# Changing a nanobody against an LprI-like protein

The target is the lysozyme inhibitor LprI-like N-terminal domain-containing protein from Sphingomonadales.

Target sequence: MILLTLLLVGLQAPDCTNPITQSDMTRCEVVRFEAADRDMNRQWKLTLAAERTADRSPSGDGRPGYADQLLKAQRAWLAYRDEHCRSDGYRMRGGSAEPMLIAGCRAELTGQRTKQLAALAEDH

Starting nanobody, numbered sequentially along the chain: EVQLVESGGGLVQPGRSLTLSCAASGFTSSIIIMGWYRQAPGKQRELVAAIIGIDIDYADSVKGRFTISRDNAKNSIYLQMNSLRPEDTALYYCAAYDKSLRTLYWGQGTQVTVSS

All structures and binding effects here come from computation, not from measurement.

## Round 1: Ile33→Trp + Ile54→Val + Asp55→Ser

The binder with these changes should bind less avidly than the parent sequence, meaning the best design so far. In CDR1, Ile33 grazes target Gln22, Met92, Ala97 and Met100. In CDR2, the Ile54 backbone hydrogen-bonds to that of target Ile20, and Asp55 to that of target Gln22. The variant cannot be placed reliably, so its new contacts are unknown.

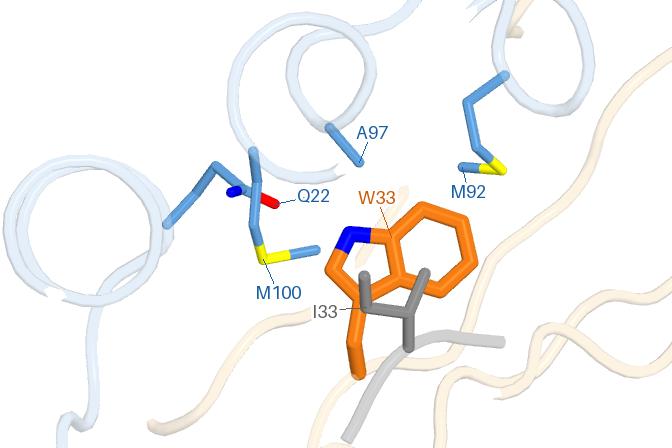
Ile33→Trp beside target Gln22, Met92, Ala97 and Met100, with the old side chain gray, the new one orange and target residues blue. In every panel, a dashed line is a polar contact in that particular model; a bond that most other predictions lack is treated as absent in the text.

## Round 2: Ile32→Pro + Asp55→Ser + Leu104→Phe

With this trio, predicted affinity is lowered. Binder Ile32 rests on target Met25, while Leu104 in CDR3 lies against target Arg91 and Met92. Proline could distort CDR1, phenylalanine could fit poorly, or serine could forfeit Asp55's hydrogen bond; we cannot separate them.

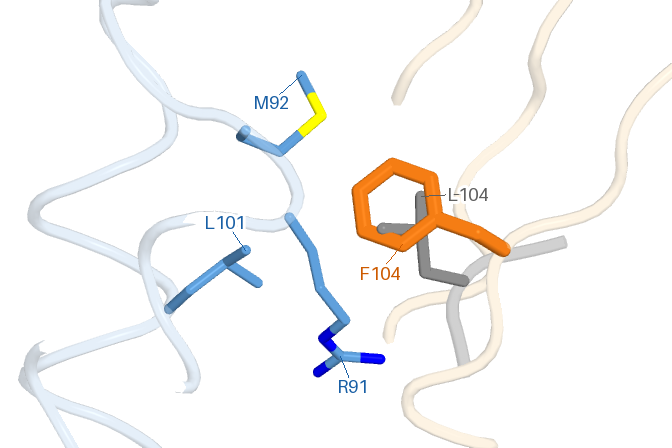
Leu104→Phe near target Arg91, Met92 and Leu101.

## Round 3: Asp55→Arg + Tyr97→Phe

This form is expected to grip the target far less tightly. Binder Tyr97, in CDR3, leans on target Met100 and Leu101. Phenylalanine removes only its hydroxyl, whereas arginine reverses the charge beside target Gln22. I suspect the arginine more, though neither change is isolated.

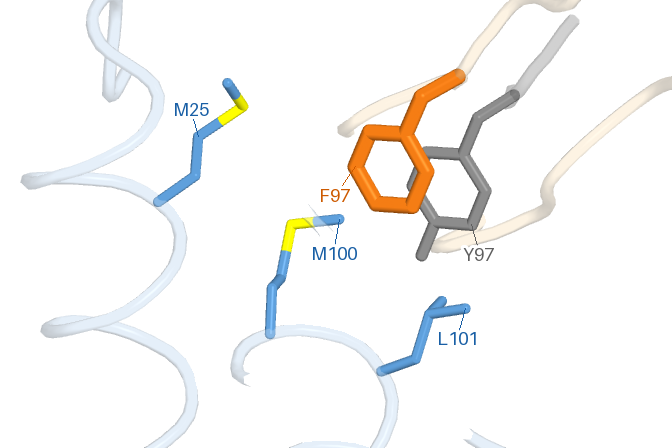
Tyr97→Phe among target Met25, Met100 and Leu101.

## Round 4: Ile33→Trp

Alone, Ile33→Trp is modelled as giving a compromised binder. Isoleucine only brushes the target around Met92 and Ala97, yet enlarging it yields no dependable bound structure. Perhaps the indole is hard to accommodate with the rest of the interface as it stands.

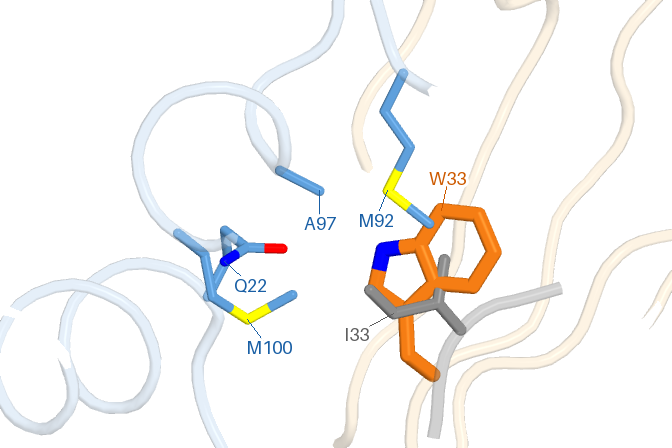
Ile33→Trp with target Gln22, Met92, Ala97 and Met100.

## Round 5: Ile32→Val + Lys99→Asn + Arg102→Asn

The prediction for these three is that binding is sharply down. In CDR3, Lys99 hydrogen-bonds to target Asn18, and Arg102 forms a salt bridge with target Glu29. Neutral asparagine cannot keep that bridge, a plausible cost, although the side chains facing target Asn18 and Met25 are shortened too.

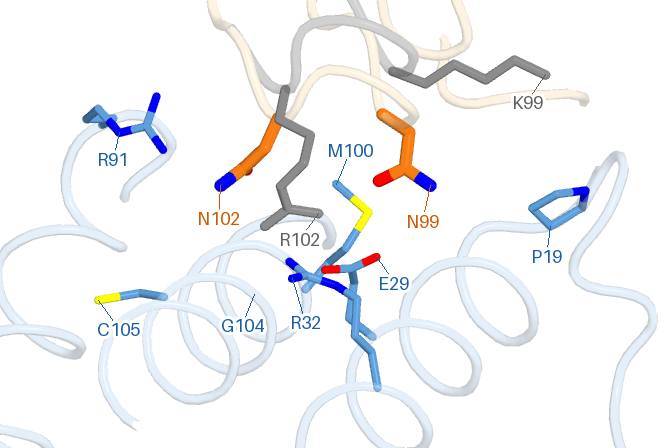
Arg102→Asn + Lys99→Asn, with target residues including Pro19, Glu29, Arg32 and Met100.

## Round 6: Gly53→Asp + Asp57→Glu + Leu104→Arg

A binder carrying this set should bind far less avidly than the parent sequence. In CDR2, Gly53 skims target Ile20 and Met25, and Asp57 hydrogen-bonds to the backbone and side chain of target Ser96. Glutamate preserves the acid, but the other changes bring charge toward greasy surfaces, which may explain the loss.

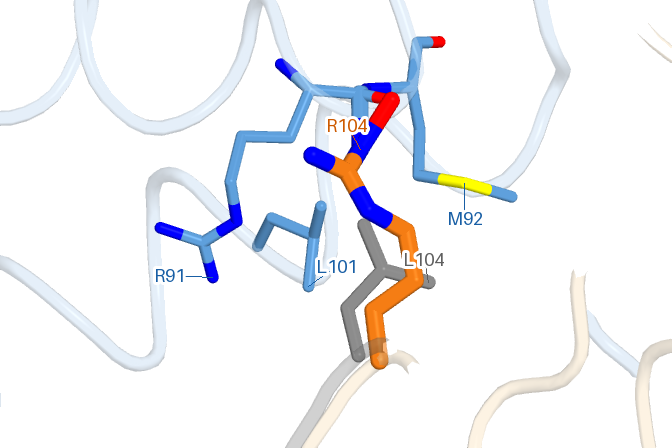
Leu104→Arg beside target Arg91, Met92 and Leu101.

## Round 7: Arg102→Leu

Consider Arg102→Leu by itself: computed affinity is lowered. The arginine pairs with target Glu29 while lying against the similarly charged target Arg32. Leucine removes both attraction and repulsion, so I infer that the arginine is favorable on balance.

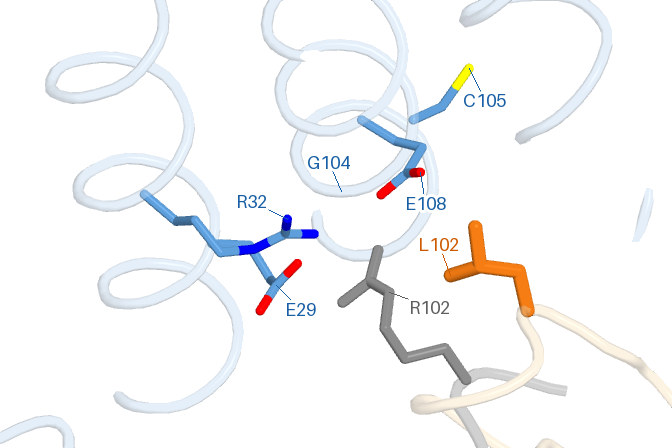
Arg102→Leu near target Glu29, Arg32 and Glu108.

## Round 8: Asp57→Asn + Leu104→Lys

The form with this pair is predicted to hold the target much less tightly. Asparagine may be a poorer hydrogen-bond partner for target Ser96, and lysine would put positive charge beside target Arg91. Without a trustworthy model of the complex, both remain conjecture.

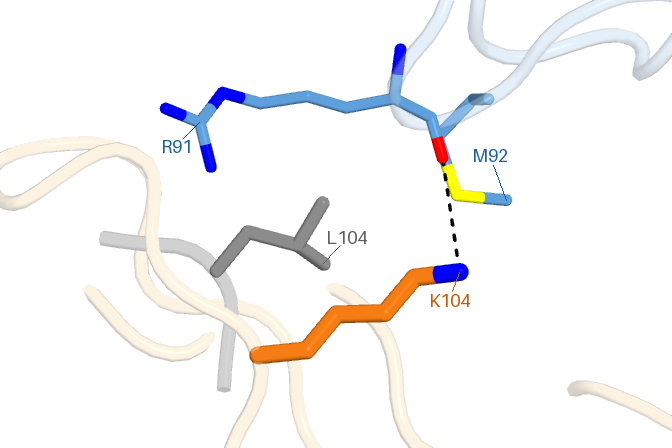
Leu104→Lys next to target Arg91 and Met92.

## Round 9: Ile33→Tyr + Gly53→Phe + Leu104→Glu

This variant behaves, in the computation, as a severely compromised binder. Two lightly touching positions acquire aromatic rings that could crowd the interface. Glutamate might complement target Arg91, but it sacrifices leucine's hydrophobic surface against target Met92.

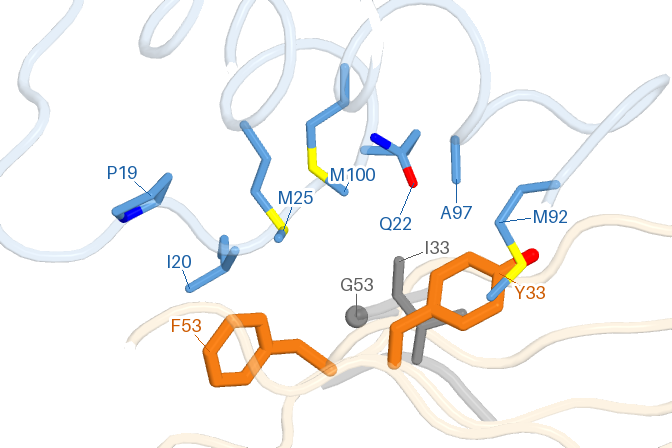
Ile33→Tyr + Gly53→Phe, with target residues including Ile20, Gln22, Met25 and Met92.

## Round 10: Asp55→Leu

For Asp55→Leu, predicted binding is steeply down. Leucine's side chain cannot reproduce aspartate's hydrogen bond to the backbone of target Gln22. The cost could lie in that loss or in hydrophobic bulk at a polar spot in CDR2.

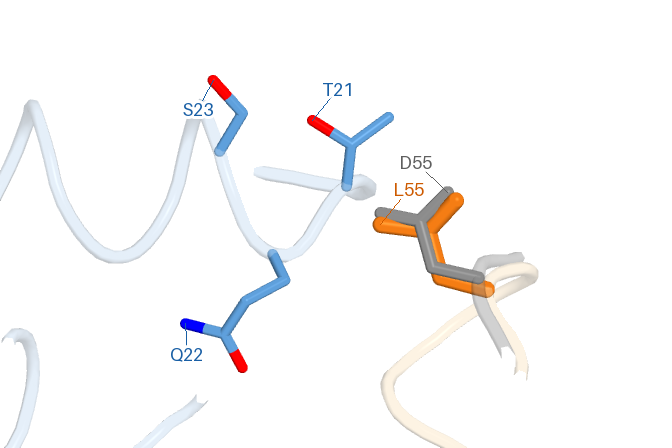
Asp55→Leu alongside target Thr21, Gln22 and Ser23.

## Round 11: Ile32→Leu + Ile52→Leu + Leu104→Tyr

With these changes the nanobody should bind much less avidly. Binder Ile32 meets target Met25, and Ile52 in CDR2 meets target Gln22. Leucine keeps their size but moves the branch point, while tyrosine adds bulk near target Arg91 and Met92, so shape may be the problem.

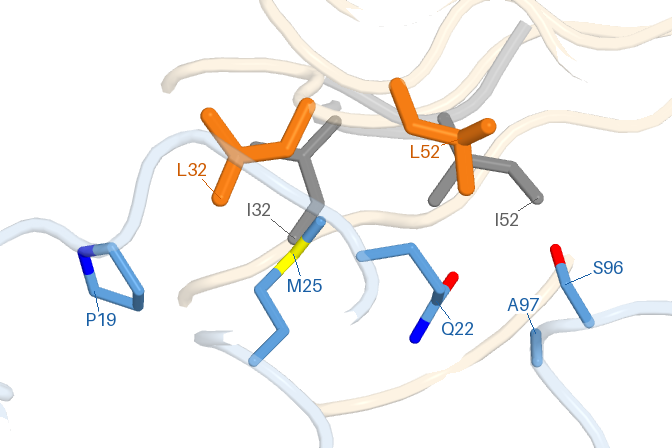
Ile52→Leu + Ile32→Leu amid target Pro19, Gln22, Met25, Ser96 and Ala97.

## Round 12: Ile52→Gln + Arg102→His + Leu104→Phe

Relative to the parent sequence, still the starting nanobody, this combination has lowered predicted affinity. Histidine is unlikely to sustain the salt bridge to target Glu29, and the other changes could disturb packing at target Gln22, Arg91 and Met92. No convincing bound arrangement emerges to settle it.

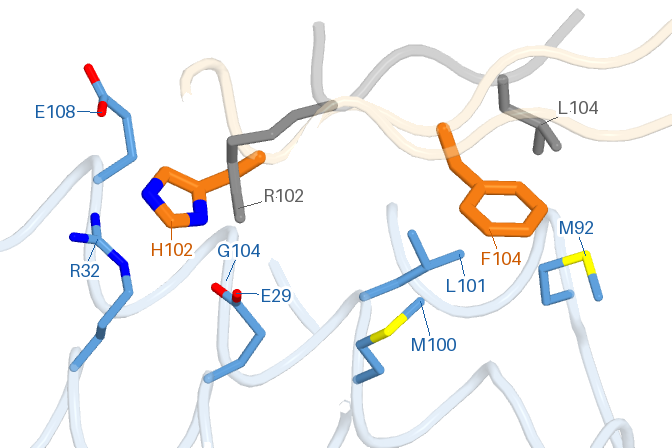
Arg102→His + Leu104→Phe, with target residues including Glu29, Arg32, Met92 and Leu101.

## Round 13: Lys99→Phe

The Lys99→Phe form is predicted to grip the target more tightly. Lysine's hydrogen bond to target Asn18 gives way to a ring nestled against target Pro19, Met25, Glu29 and Met100. Binder Ile33 also gains packing against both methionines. Covering this largely nonpolar patch is probably worth more than the lost bond. This becomes the parent sequence.

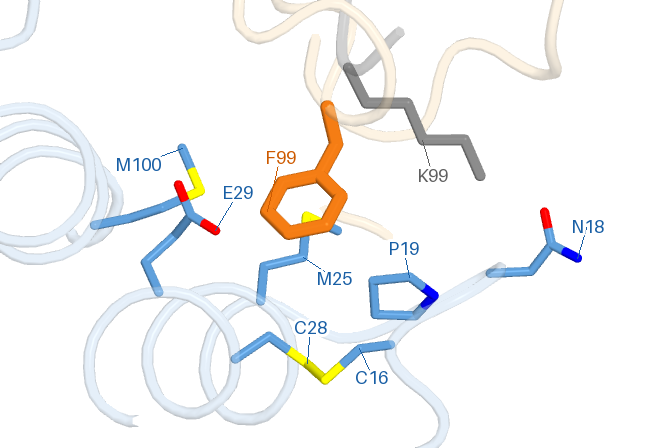
Lys99→Phe among target Asn18, Pro19, Met25, Glu29 and Met100.

## Round 14: Ile32→Val + Asp55→Ser + Asp57→Glu

This variant is modelled as a binder about equivalent to the parent sequence. Val32 keeps target Met25 but loses target Ile20. Asp55 by now only grazes target Thr21 and Gln22, and serine makes no lasting contact. Glu57 retains the hydrogen bonds to target Ser96 and adds packing on target Gly95 and Ser96.

Elsewhere, binder Ile33 loses its packing on target Met100, and framework Tyr37 its hydrogen bond to the target Met92 backbone. Gains and losses may cancel, and the parent sequence stays.

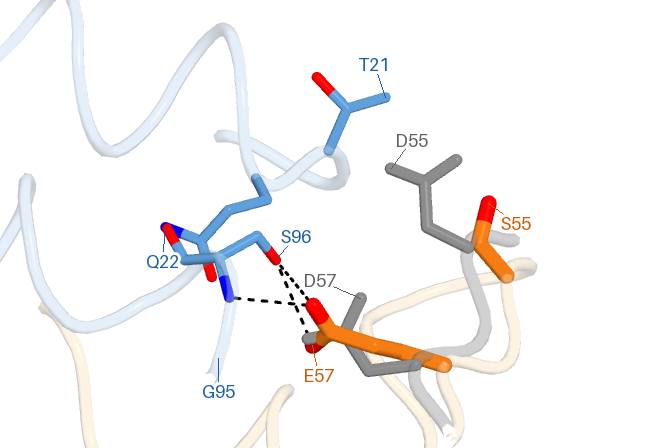
Asp57→Glu + Asp55→Ser with target Thr21, Gln22, Gly95 and Ser96.

## Round 15: Ile32→Val + Ile33→Trp + Ile54→Val

For this trio, computed binding is up. Val32 touches target Ile20 and Met25, as isoleucine does. Position 33 trades target Met25 and Met100 for target Met92 and Ala97, while Val54 gives up a marginal contact with target Ile20. All three changes are carried forward.

Compare rounds 1 and 4, where tryptophan variants fare worse. With binder Phe99 now covering target Met25 and Met100, the indole may be free to settle on the adjoining surface. Val32 could also help, so no single change earns the credit.

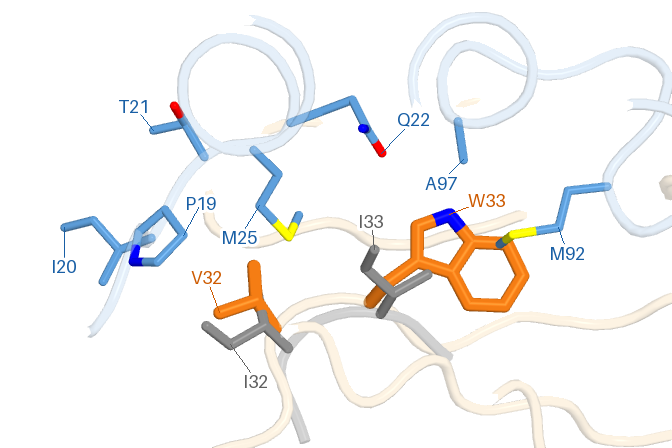
Ile33→Trp + Ile32→Val, with target residues including Ile20, Met25, Met92 and Ala97.

## Round 16: Asp57→Asn + Tyr97→Lys

The binder with this pair should bind far less avidly than the new parent sequence. Tyr97 sits against target Met92, Met100 and Leu101, where burying lysine's charge is likely costly. Asparagine may also weaken the bonds to target Ser96, though the variant's own contacts are uncertain.

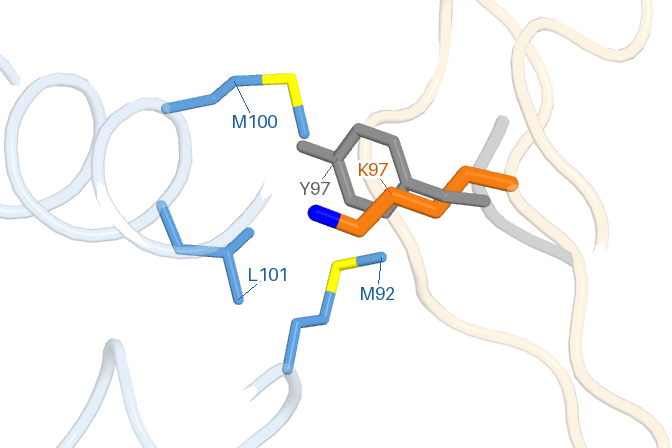
Tyr97→Lys, overlaid on the parent sequence's pose, by target Met92, Met100 and Leu101.

## Round 17: Trp33→Val + Arg102→Tyr + Leu104→Ser

Take these three together, and expected affinity is greatly lowered. Binder Trp33 and Leu104 both cover target Met92, and both shrink, while tyrosine cannot form the salt bridge to target Glu29. Several supports probably go at once.

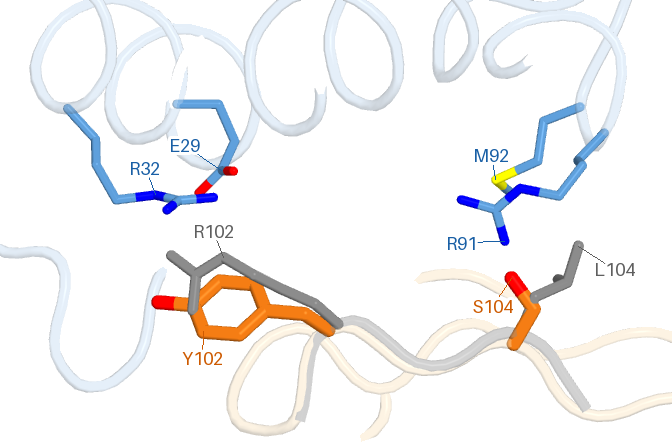
Arg102→Tyr + Leu104→Ser, overlaid on the parent sequence's pose, by target Glu29, Arg32, Arg91 and Met92.

## Round 18: Ser30→Asp + Asp57→Glu

This form is computed to grip the target more tightly, and both changes are kept. Position 30, in CDR1, makes no persistent target contact as either residue. Glu57 preserves the hydrogen bonds to target Ser96, and its longer chain adds packing on target Gly95 and Ser96. That is the visible gain, but glutamate is never tested alone, and Asp30 may contribute in a way the contacts do not explain.

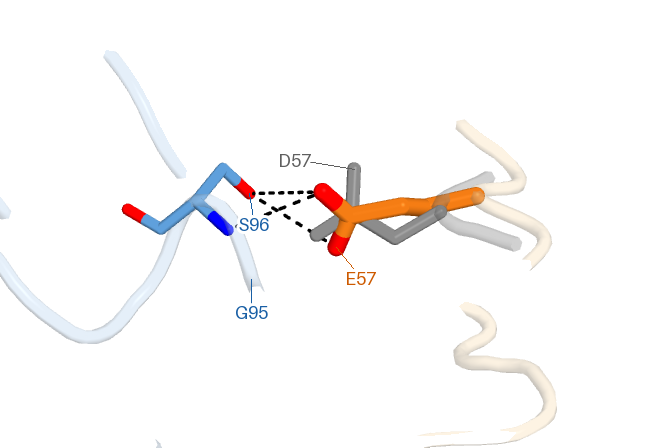
Asp57→Glu beside target Gly95 and Ser96.

## The final design

The best design combines Ser30→Asp + Ile32→Val + Ile33→Trp + Ile54→Val + Asp57→Glu + Lys99→Phe. It is predicted to bind far better than the starting nanobody, with a confidently modelled interface.

Final sequence: EVQLVESGGGLVQPGRSLTLSCAASGFTSDIVWMGWYRQAPGKQRELVAAIIGVDIEYADSVKGRFTISRDNAKNSIYLQMNSLRPEDTALYYCAAYDFSLRTLYWGQGTQVTVSS

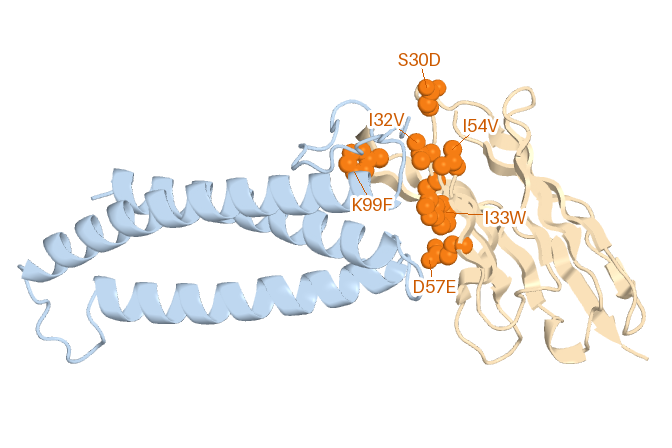
The final complex, with the target pale blue, the binder pale orange and side chains that differ from the start as orange spheres.

## What this target wants from a binder

The predictions favor hydrophobic cover for target Met25, Met92 and Met100. Binder Phe99 is the clearest case, being the only gain from a single change. Around it sit aromatic Tyr97 and Tyr37, branched Val32 and aliphatic Leu104, with Ile52 against target Gln22. Trp33 depends on context, appearing in improved designs only alongside Phe99, Val32 and Val54.

They also favor an acid at binder position 57 for target Ser96, with glutamate adding packing, and arginine at 102 for target Glu29.

They disfavor leucine at binder positions 55 and 102. Charge at 97, larger residues at 53 and every replacement tried at 52 or 104 also accompany weaker predicted binding, but only in combinations, so those warnings are less certain.